User: The target is bis(5'-nucleosyl)-tetraphosphatase (asymmetrical), and the binder is a 64-residue minibinder.

Target sequence: MALQQRACGLVIFRRFQDTVQYLLMQTSYGEHHWTPPKGHVDPGESDMETAVRETREEAGFVPGDLKIFENAKQEMAYKVNGVPKIVIYWLAELIDPGKSVKLSNEHQAFEWLPLREACNLAKYSEMREALNEFDRYISENLL

Starting binder: NDEEAEEELRAALAYLRVFQQAEALKRYLRRNRDSMSPEERAQRQAQLHQLHETLQRMNADGRD

Co-folded model of the target and the binder:
């Protein structure tokens, strides 16, 4: 096994009642952290393939439900028990803002939140920085 | 010191072993989703939950 962990996901937003809202999901284990859907790269997968697969598994959104913005990417790096970890997110829009999230057993709750509230739930500064950068991308390119 | 470094390495390796077990079980659950009995699926999901709890206990800052 390589001494590096690599996880990929999608920061998913929707346009609902004239606001931009971000999807955060709460794990059913441990400290019940709130993050976008993400998971570790499987052997032979690209980063984007991982992000798409994990979104389908954890939130129930298939690629046709989403518009993925390949030019909007955020990377963060940190250590877990001395082991380096890289997390990569791309920005995506849920095309039908009313489509239901389908939780897996790995999550116990989800929320659609405006930027400020999403940042309040995000425990770590790197996630808050990524949300702010994606929000800037949306305001500059998509609204 | 040498004792602290040995303990840190041992802890990192123990973490990686449990992590690898959890990822393998996730792949197993995915690959066998449609062929697994409800009882086996519940057992494997409980096992995965326990592995995730173990990983969280090993992780001093709780960050995943």
């Amino acid at each position: 096994m390589a001494l590096q962990q690599r996880a990929c996901g999608l920061v998913i937003f929707r346009r609902f009642q004239d606001t931009v809202q971000y999807l955060l999901m709460q794990t059913s284990y441990g400290e019940h952290h709130w993050t976008p859907p993400k998971g570790h790269v499987d052997p032979g997968e690209s980063d984007m393939e991982t992000a798409v697969r994990e979104t389908r598994e954890e939130a129930g959104f298939v690629p046709g439900d989403l518009k993925i913005f390949e030019n909007a990417k955020q990377e963060m790096a940190y250590k877990v028990n001395g082991v380096p970890k890289i997390v990569i997110y791309w920005l995506a829009e849920l095309i039908d803002p009313g489509k239901s999230v389908k939780l897996s057993n790995e999550h116990q709750a989800f929320e659609w939140l405006p930027l400020r509230e999403a940042c309040n739930l995000a425990k770590y500064s790197e996630m808050r920085e990524a949300l702010n950068e994606f929000d800037r991308y949306i305001s500059e390119n998509l609204l | 010191n040498d004792e602290e470094a040995e303990e840190e390495l041992r802890a990192a390796l123990a973490y990686l072993r449990v992590f690898q077990q959890a990822e393998a079980l996730k792949r197993y659950l995915r690959r066998n989703r449609d062929s697994m009995s409800p009882e086996e699926r519940a057992q494997r999901q409980a096992q995965l939950h326990q592995l995730h709890e173990t990983l969280q206990r090993m992780n001093a800052d709780g960050r995943d």

Where do they meet?

Expert: The binder's first helix runs from a nonpolar patch on the target (Leu3, Val80, Val83) past His40 to a charged region around Asp42, Glu54 and Glu57. Its second helix lies against target Tyr29, and its tail reaches target Tyr78, Lys85, Tyr124 and Glu126. All structures and mutation effects here are computed predictions, judged at the interface, rather than measurements. Each trial mutates the reference, the best binder so far.

User: What happens with glycine in place of Asp34, glutamate in place of Arg63 and phenylalanine in place of Asp64?

Expert: The trio is expected to hurt. Glu63 trades arginine's salt bridge with target Glu126 for one with Lys38. Phe64 rests against target Tyr29 but gives up backbone hydrogen bonds to Tyr78 and Lys85. Position 34 has no lasting contact either way. The starting design remains the reference.

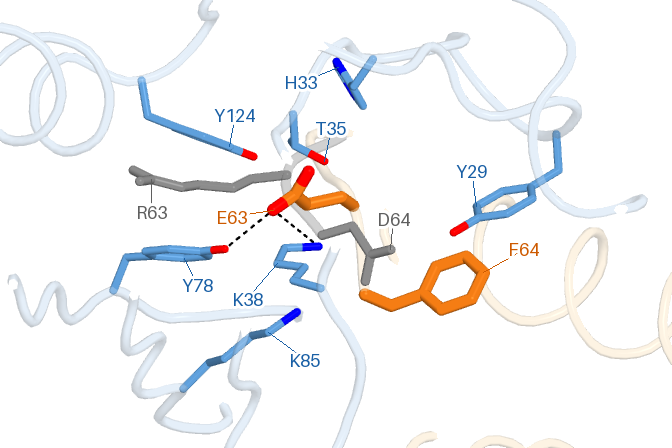
Glu63 and Phe64 near target Tyr29, Lys38, Tyr78 and Lys85, with old side chains gray, new ones orange and target residues blue. Only one of the repeated predictions is pictured each time, with dashes for its possible hydrogen bonds; only those that persist from model to model count as bonds in the text.

User: Threonine in place of Tyr15, with serine in place of Gly62?

Expert: Little change is expected, so neither is kept. Position 15 lets go of target Val80 and Asn81, and position 62 of His33. The binder shifts and finds new contacts, including Arg30 with target Glu54, which may compensate.

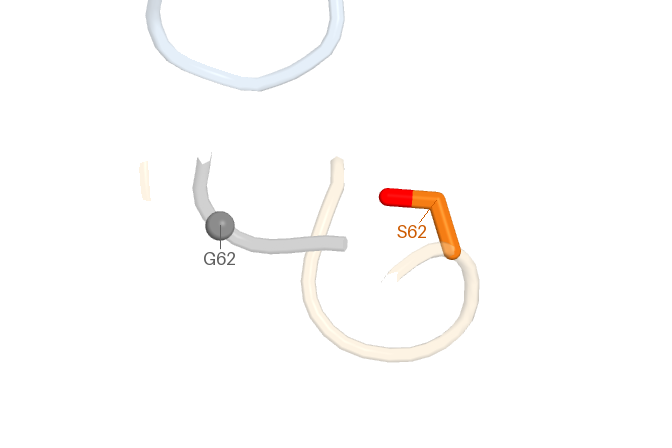
Serine in place of Gly62, with the old binder laid onto the new pose.

User: Glutamine in place of Arg63, alone?

Expert: This is expected to hurt. Glutamine still lies against target Tyr78 and Tyr124, but cannot form the salt bridge with Glu126. That suggests the positive charge matters, though the neighboring Asp64 also loses its bond to target Lys85.

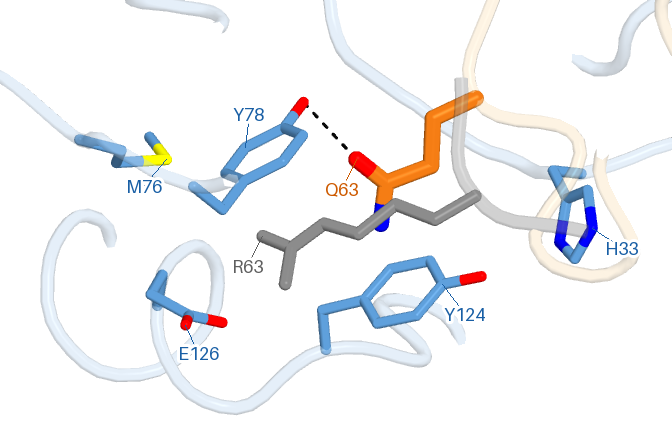
Glutamine in place of Arg63, near target Tyr78, Tyr124 and Glu126.

User: How about leucine in place of Tyr15, phenylalanine in place of Leu16 and asparagine in place of Gln56?

Expert: Together they are expected to hurt. The original residues touch the target's nonpolar patch and Gly30, but the variant cannot be placed reliably, so contacts offer no explanation.

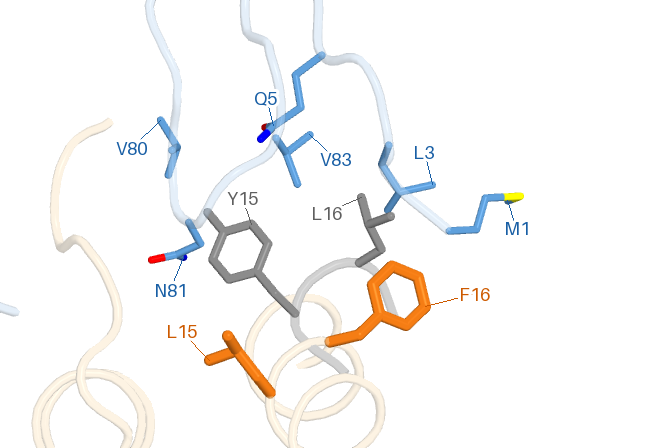
Leu15 and Phe16 near target Leu3, Val80, Asn81 and Val83.

User: Glutamate in place of Asp64?

Expert: The expected effect is neutral, and the reference stands. The hydrogen bonds to target Tyr78 and Lys85 come from the binder's backbone, and the longer side chain preserves them.

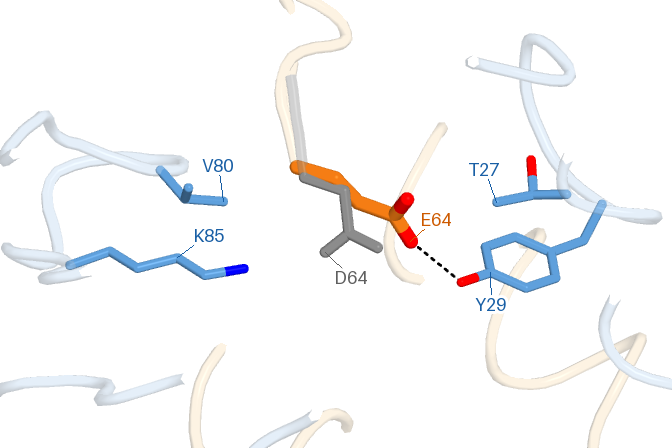
Glutamate in place of Asp64, near target Tyr29 and Lys85.

User: Threonine in place of Arg27 and isoleucine in place of Leu48?

Expert: That pair is expected to hurt. Threonine cannot reproduce Arg27's salt bridge with target Asp42, whereas Leu48 only grazes target Glu106. The lost charge is a plausible cause, but the variant's position is uncertain.

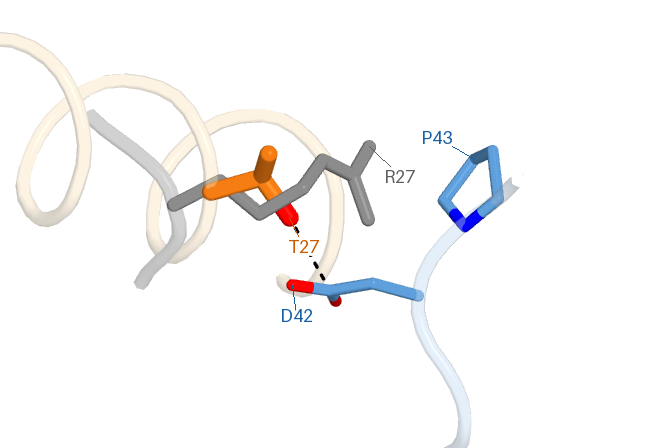
Threonine in place of Arg27, near target Asp42 and Pro43.

User: Alanine in place of Leu16, tyrosine in place of Arg63 and asparagine in place of Asp64?

Expert: These are expected to hurt badly. They remove both the leucine that fits against target Leu3 and Val83 and the charge that pairs with Glu126. No dependable pose emerges to show which matters more.

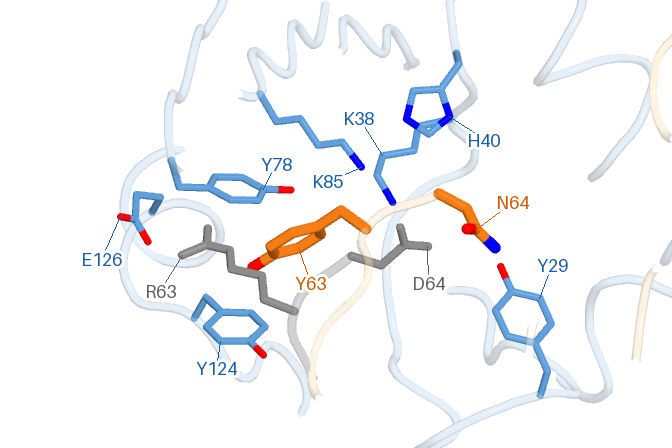
Tyr63 and Asn64 laid onto the reference pose, near target Tyr78, Lys85, Tyr124 and Glu126.

User: Arginine in place of Leu48 and histidine in place of Gln56?

Expert: This combination is expected to help, and becomes the reference. Where leucine hardly reaches target Glu106, arginine forms a salt bridge, a natural match for an acidic side chain. His56 keeps the contact with target Gly30 and adds Glu31. Either mutation could contribute.

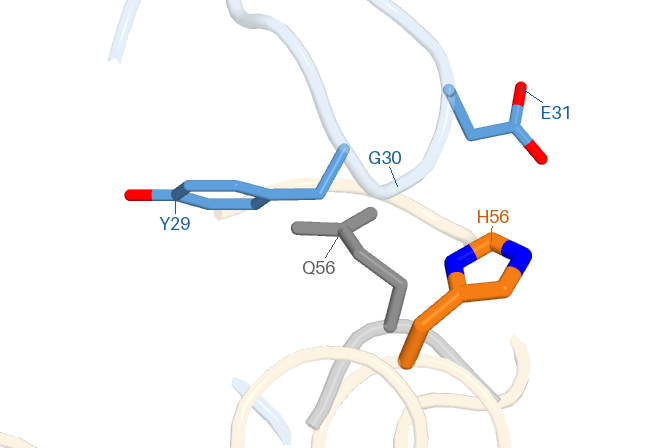
Histidine in place of Gln56, near target Gly30 and Glu31.

User: Arginine in place of His52, with glutamine in place of His56?

Expert: No real difference is expected, so both histidines stay. Arg52 adds a hydrogen bond to target Tyr29 and a salt bridge with Glu106. Losses may offset this: position 56 leaves target Glu31, and binder Met58 drops its backbone bond to target Asn81.

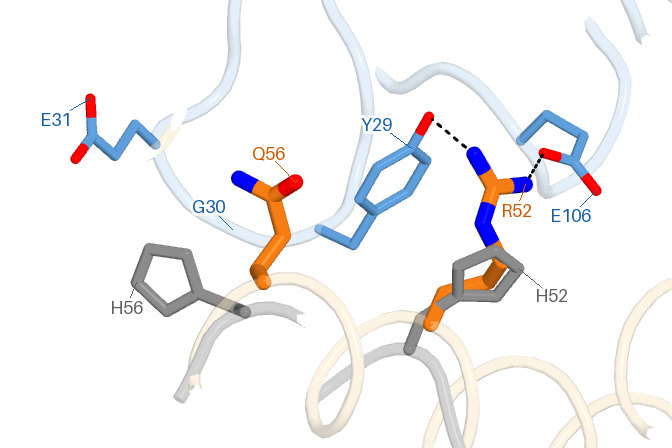
Arg52 and Gln56 near target Tyr29, Gly30, Glu31 and Glu106.

User: Alanine in place of Leu16, tyrosine in place of Arg30 and alanine in place of Arg63?

Expert: They are expected to hurt greatly. Arg30's salt bridges with target Asp42 and Glu57 become impossible, as does Arg63's with Glu126, and position 16 shrinks. The variant has no trustworthy placement, and no single mutation can be blamed.

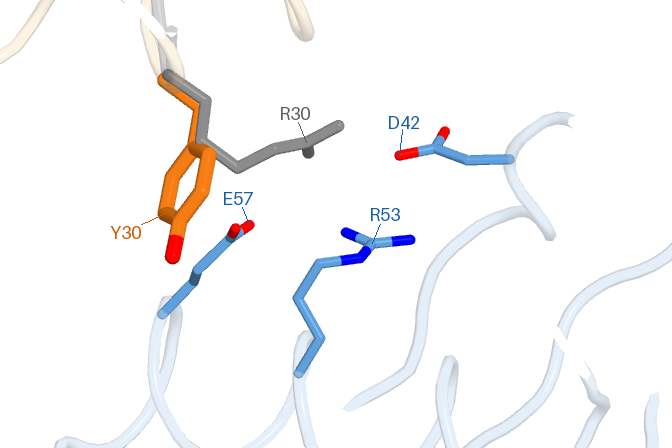
Tyrosine in place of Arg30, laid onto the reference pose near target Asp42, Arg53 and Glu57.

User: Tryptophan in place of His49 and valine in place of Asn59?

Expert: The design is expected to fare about the same, and the reference holds. Despite its larger ring, tryptophan only brushes target Tyr29, which histidine sits against. Valine, like asparagine, scarcely meets target Val80 and Asn81.

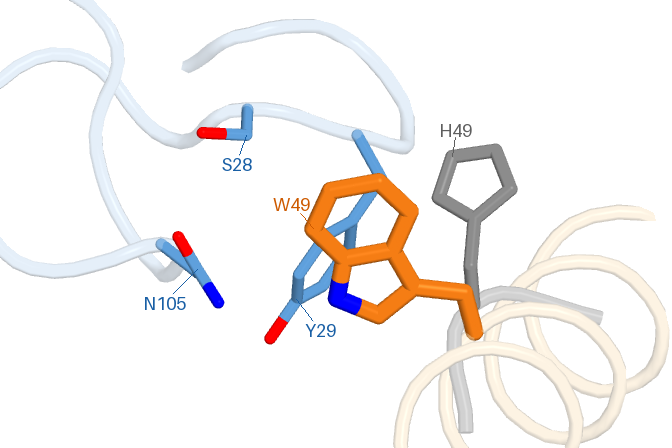
Tryptophan in place of His49, near target Tyr29 and Asn105.

User: Leucine in place of His52?

Expert: It is expected to help, and joins the reference. Both residues lie against target Tyr29, and binder Glu53 now does too. A nonpolar side chain probably suits that aromatic ring better than polar histidine does.

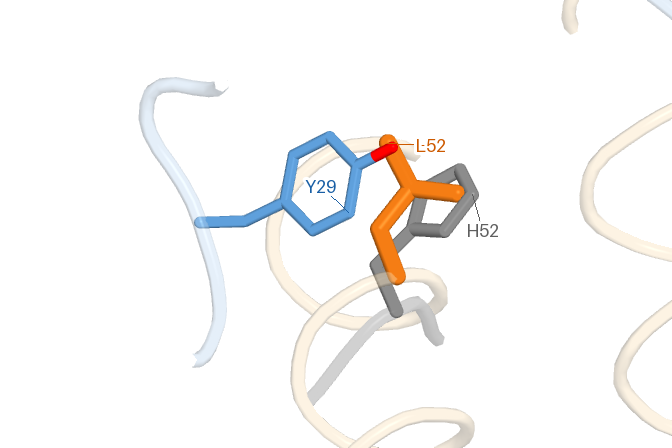
Leucine in place of His52, beside target Tyr29.

User: Serine in place of Ala60?

Expert: Essentially no effect is expected, so alanine stays. It only skims target Asn81, and serine finds no steady partner.

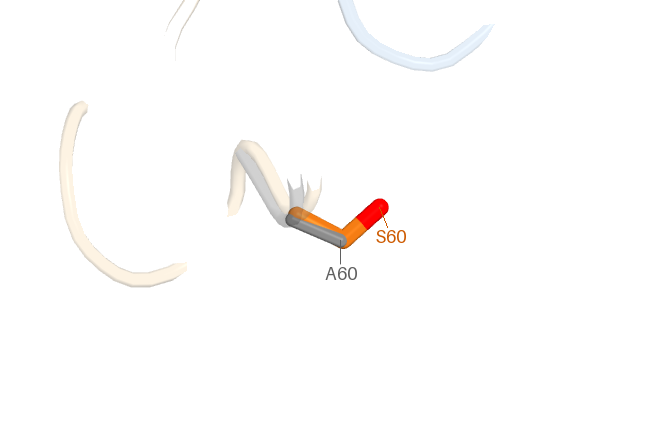
Serine in place of Ala60.

User: Asparagine in place of Lys26, methionine in place of Glu53 and tyrosine in place of Ala60?

Expert: This set is expected to hurt severely. Position 26 loses its salt bridges with target Glu54 and Glu106, and position 53 loses Tyr29 and a hydrogen bond to the Gly30 backbone. Tyr60 remains peripheral. Loosening both helices at once probably accounts for the drop.

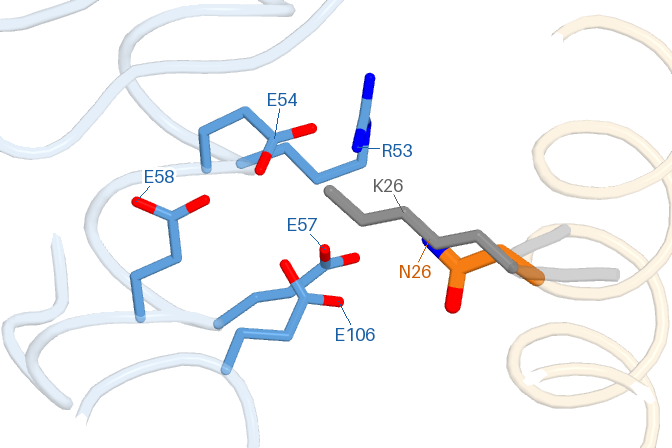
Asparagine in place of Lys26, near target Arg53, Glu54 and Glu106.

User: Serine in place of His56, serine in place of Asn59 and phenylalanine in place of Asp64?

Expert: The three are expected to help, and form the new reference. Phe64 settles against target Tyr29, keeping the backbone bond to Lys85 but not Tyr78. Both serines make only glancing contact, while binder Tyr15 gains a hydrogen bond to target Gln5, and binder Asp61 one to target His33. Phe64 also appears in the unfavorable first trial, there without Arg63, so its value may depend on its neighbors.

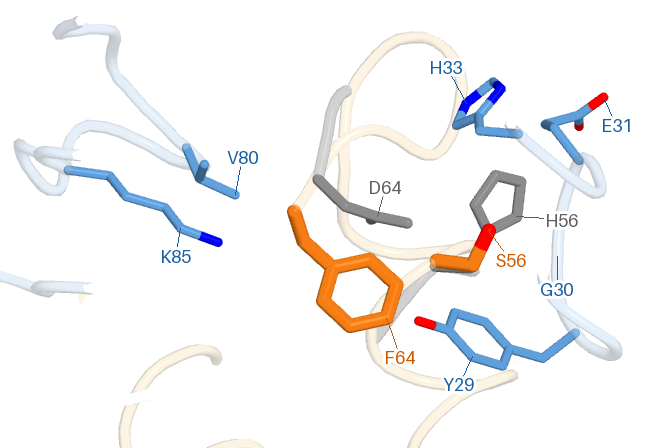
Phe64 and Ser56 near target Tyr29, Gly30, Glu31 and Lys85.

User: Arginine in place of Ala12 and asparagine in place of Phe19?

Expert: These are expected to make little difference, and are not adopted. Asn19 largely loses phenylalanine's contact with target His40. Arg12 reaching target Val83 and binder Glu23 hydrogen bonding to target His40 may make up for it.

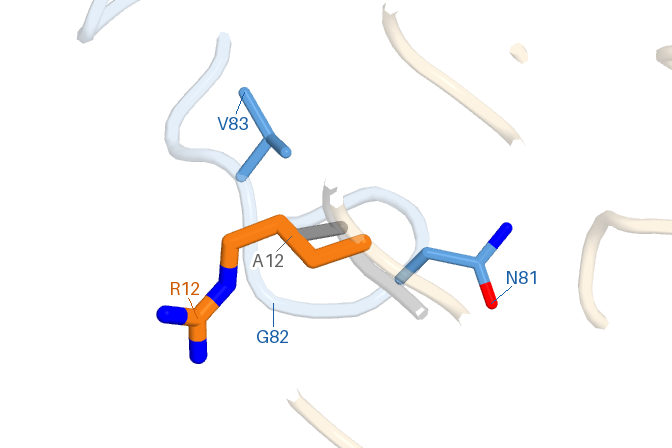
Arginine in place of Ala12, near target Asn81 and Val83.

User: Arginine in place of Leu52, asparagine in place of Ser59 and aspartate in place of Phe64?

Expert: That is expected to hurt. Arg52 hydrogen bonds to target Tyr29 and Asp64 regains Tyr78, but Tyr29 loses two nonpolar partners, a likely cost. Asn59 stays marginal, and binder Tyr15 separates from target Gln5.

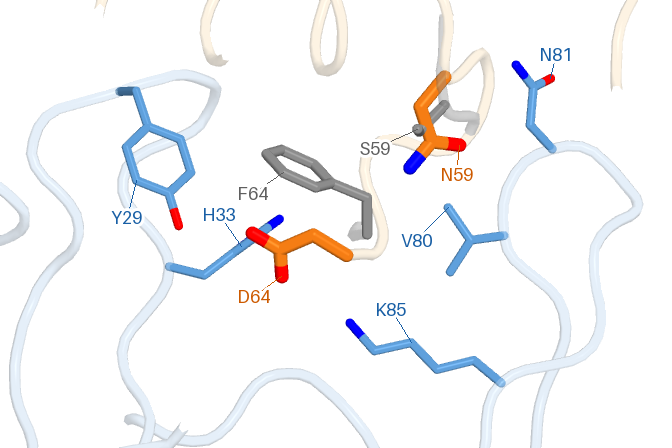
Asp64 and Asn59 near target Tyr29, Val80, Asn81 and Lys85.

User: Alanine in place of Glu23, with asparagine in place of Ser59?

Expert: The pair is expected to hurt, even though alanine removes a like charge near target Asp42. Asn59 hardly touches the target, yet binder Tyr15 again loses target Gln5. Ser59 may support that contact indirectly, but it is never changed alone.

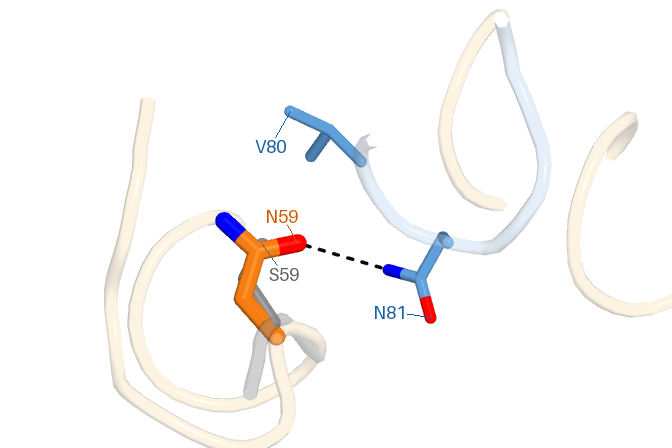
Asparagine in place of Ser59, near target Val80 and Asn81.

User: Proline in place of Gln20 and leucine in place of Arg48?

Expert: These mutations are expected to hurt. Leucine forfeits the salt bridge with target Glu106, and binder Lys26 loses its own with target Glu54. Gln20 has only faint contact with target Met1, but proline may distort the first helix, so the cause is ambiguous.

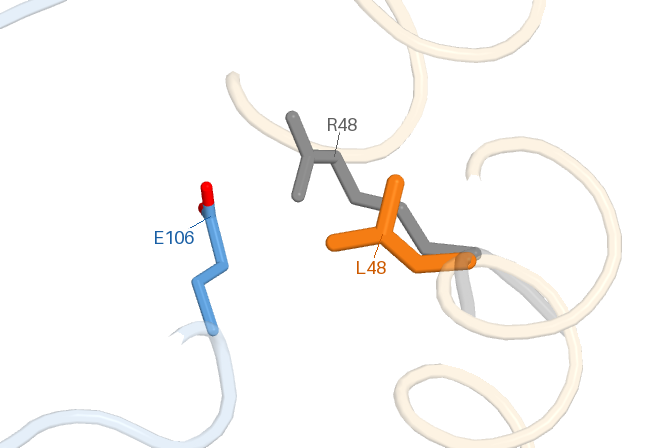
Leucine in place of Arg48, near target Glu106.

User: Which design comes out best overall?

Expert: The reference carrying Arg48, Leu52, Ser56, Ser59 and Phe64. It is predicted to be far better than the start, with a confidently modelled interface.

Final binder: NDEEAEEELRAALAYLRVFQQAEALKRYLRRNRDSMSPEERAQRQAQRHQLLETLSRMSADGRF

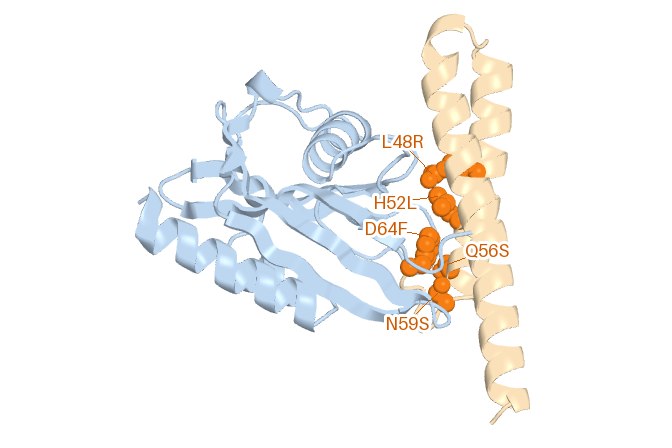
The whole final complex, with the target pale blue, the binder pale orange and side chains that differ from the start as orange spheres.

User: What does this target want from a binder?

Expert: The predictions favor long, positive side chains facing its acidic residues: Lys26 for target Glu54 and Glu106, Arg27 for Asp42, Arg30 for Asp42 and Glu57, Arg48 for Glu106, and Arg63 for Glu126. They also favor nonpolar cover for target Tyr29, from Leu52 and probably Phe64, alongside binder Glu53 bonding to the target's Gly30 backbone. Only Leu52 and Arg63 are supported by single mutations.

Binder Leu16 seems worth keeping against target Leu3 and Val83, and small serines suit binder positions 56 and 59 in this combination. Positions 15, 19, 49 and 60 tolerate some change. The predictions argue against removing those positive charges, resizing Leu16 or, more tentatively, putting proline in the first helix.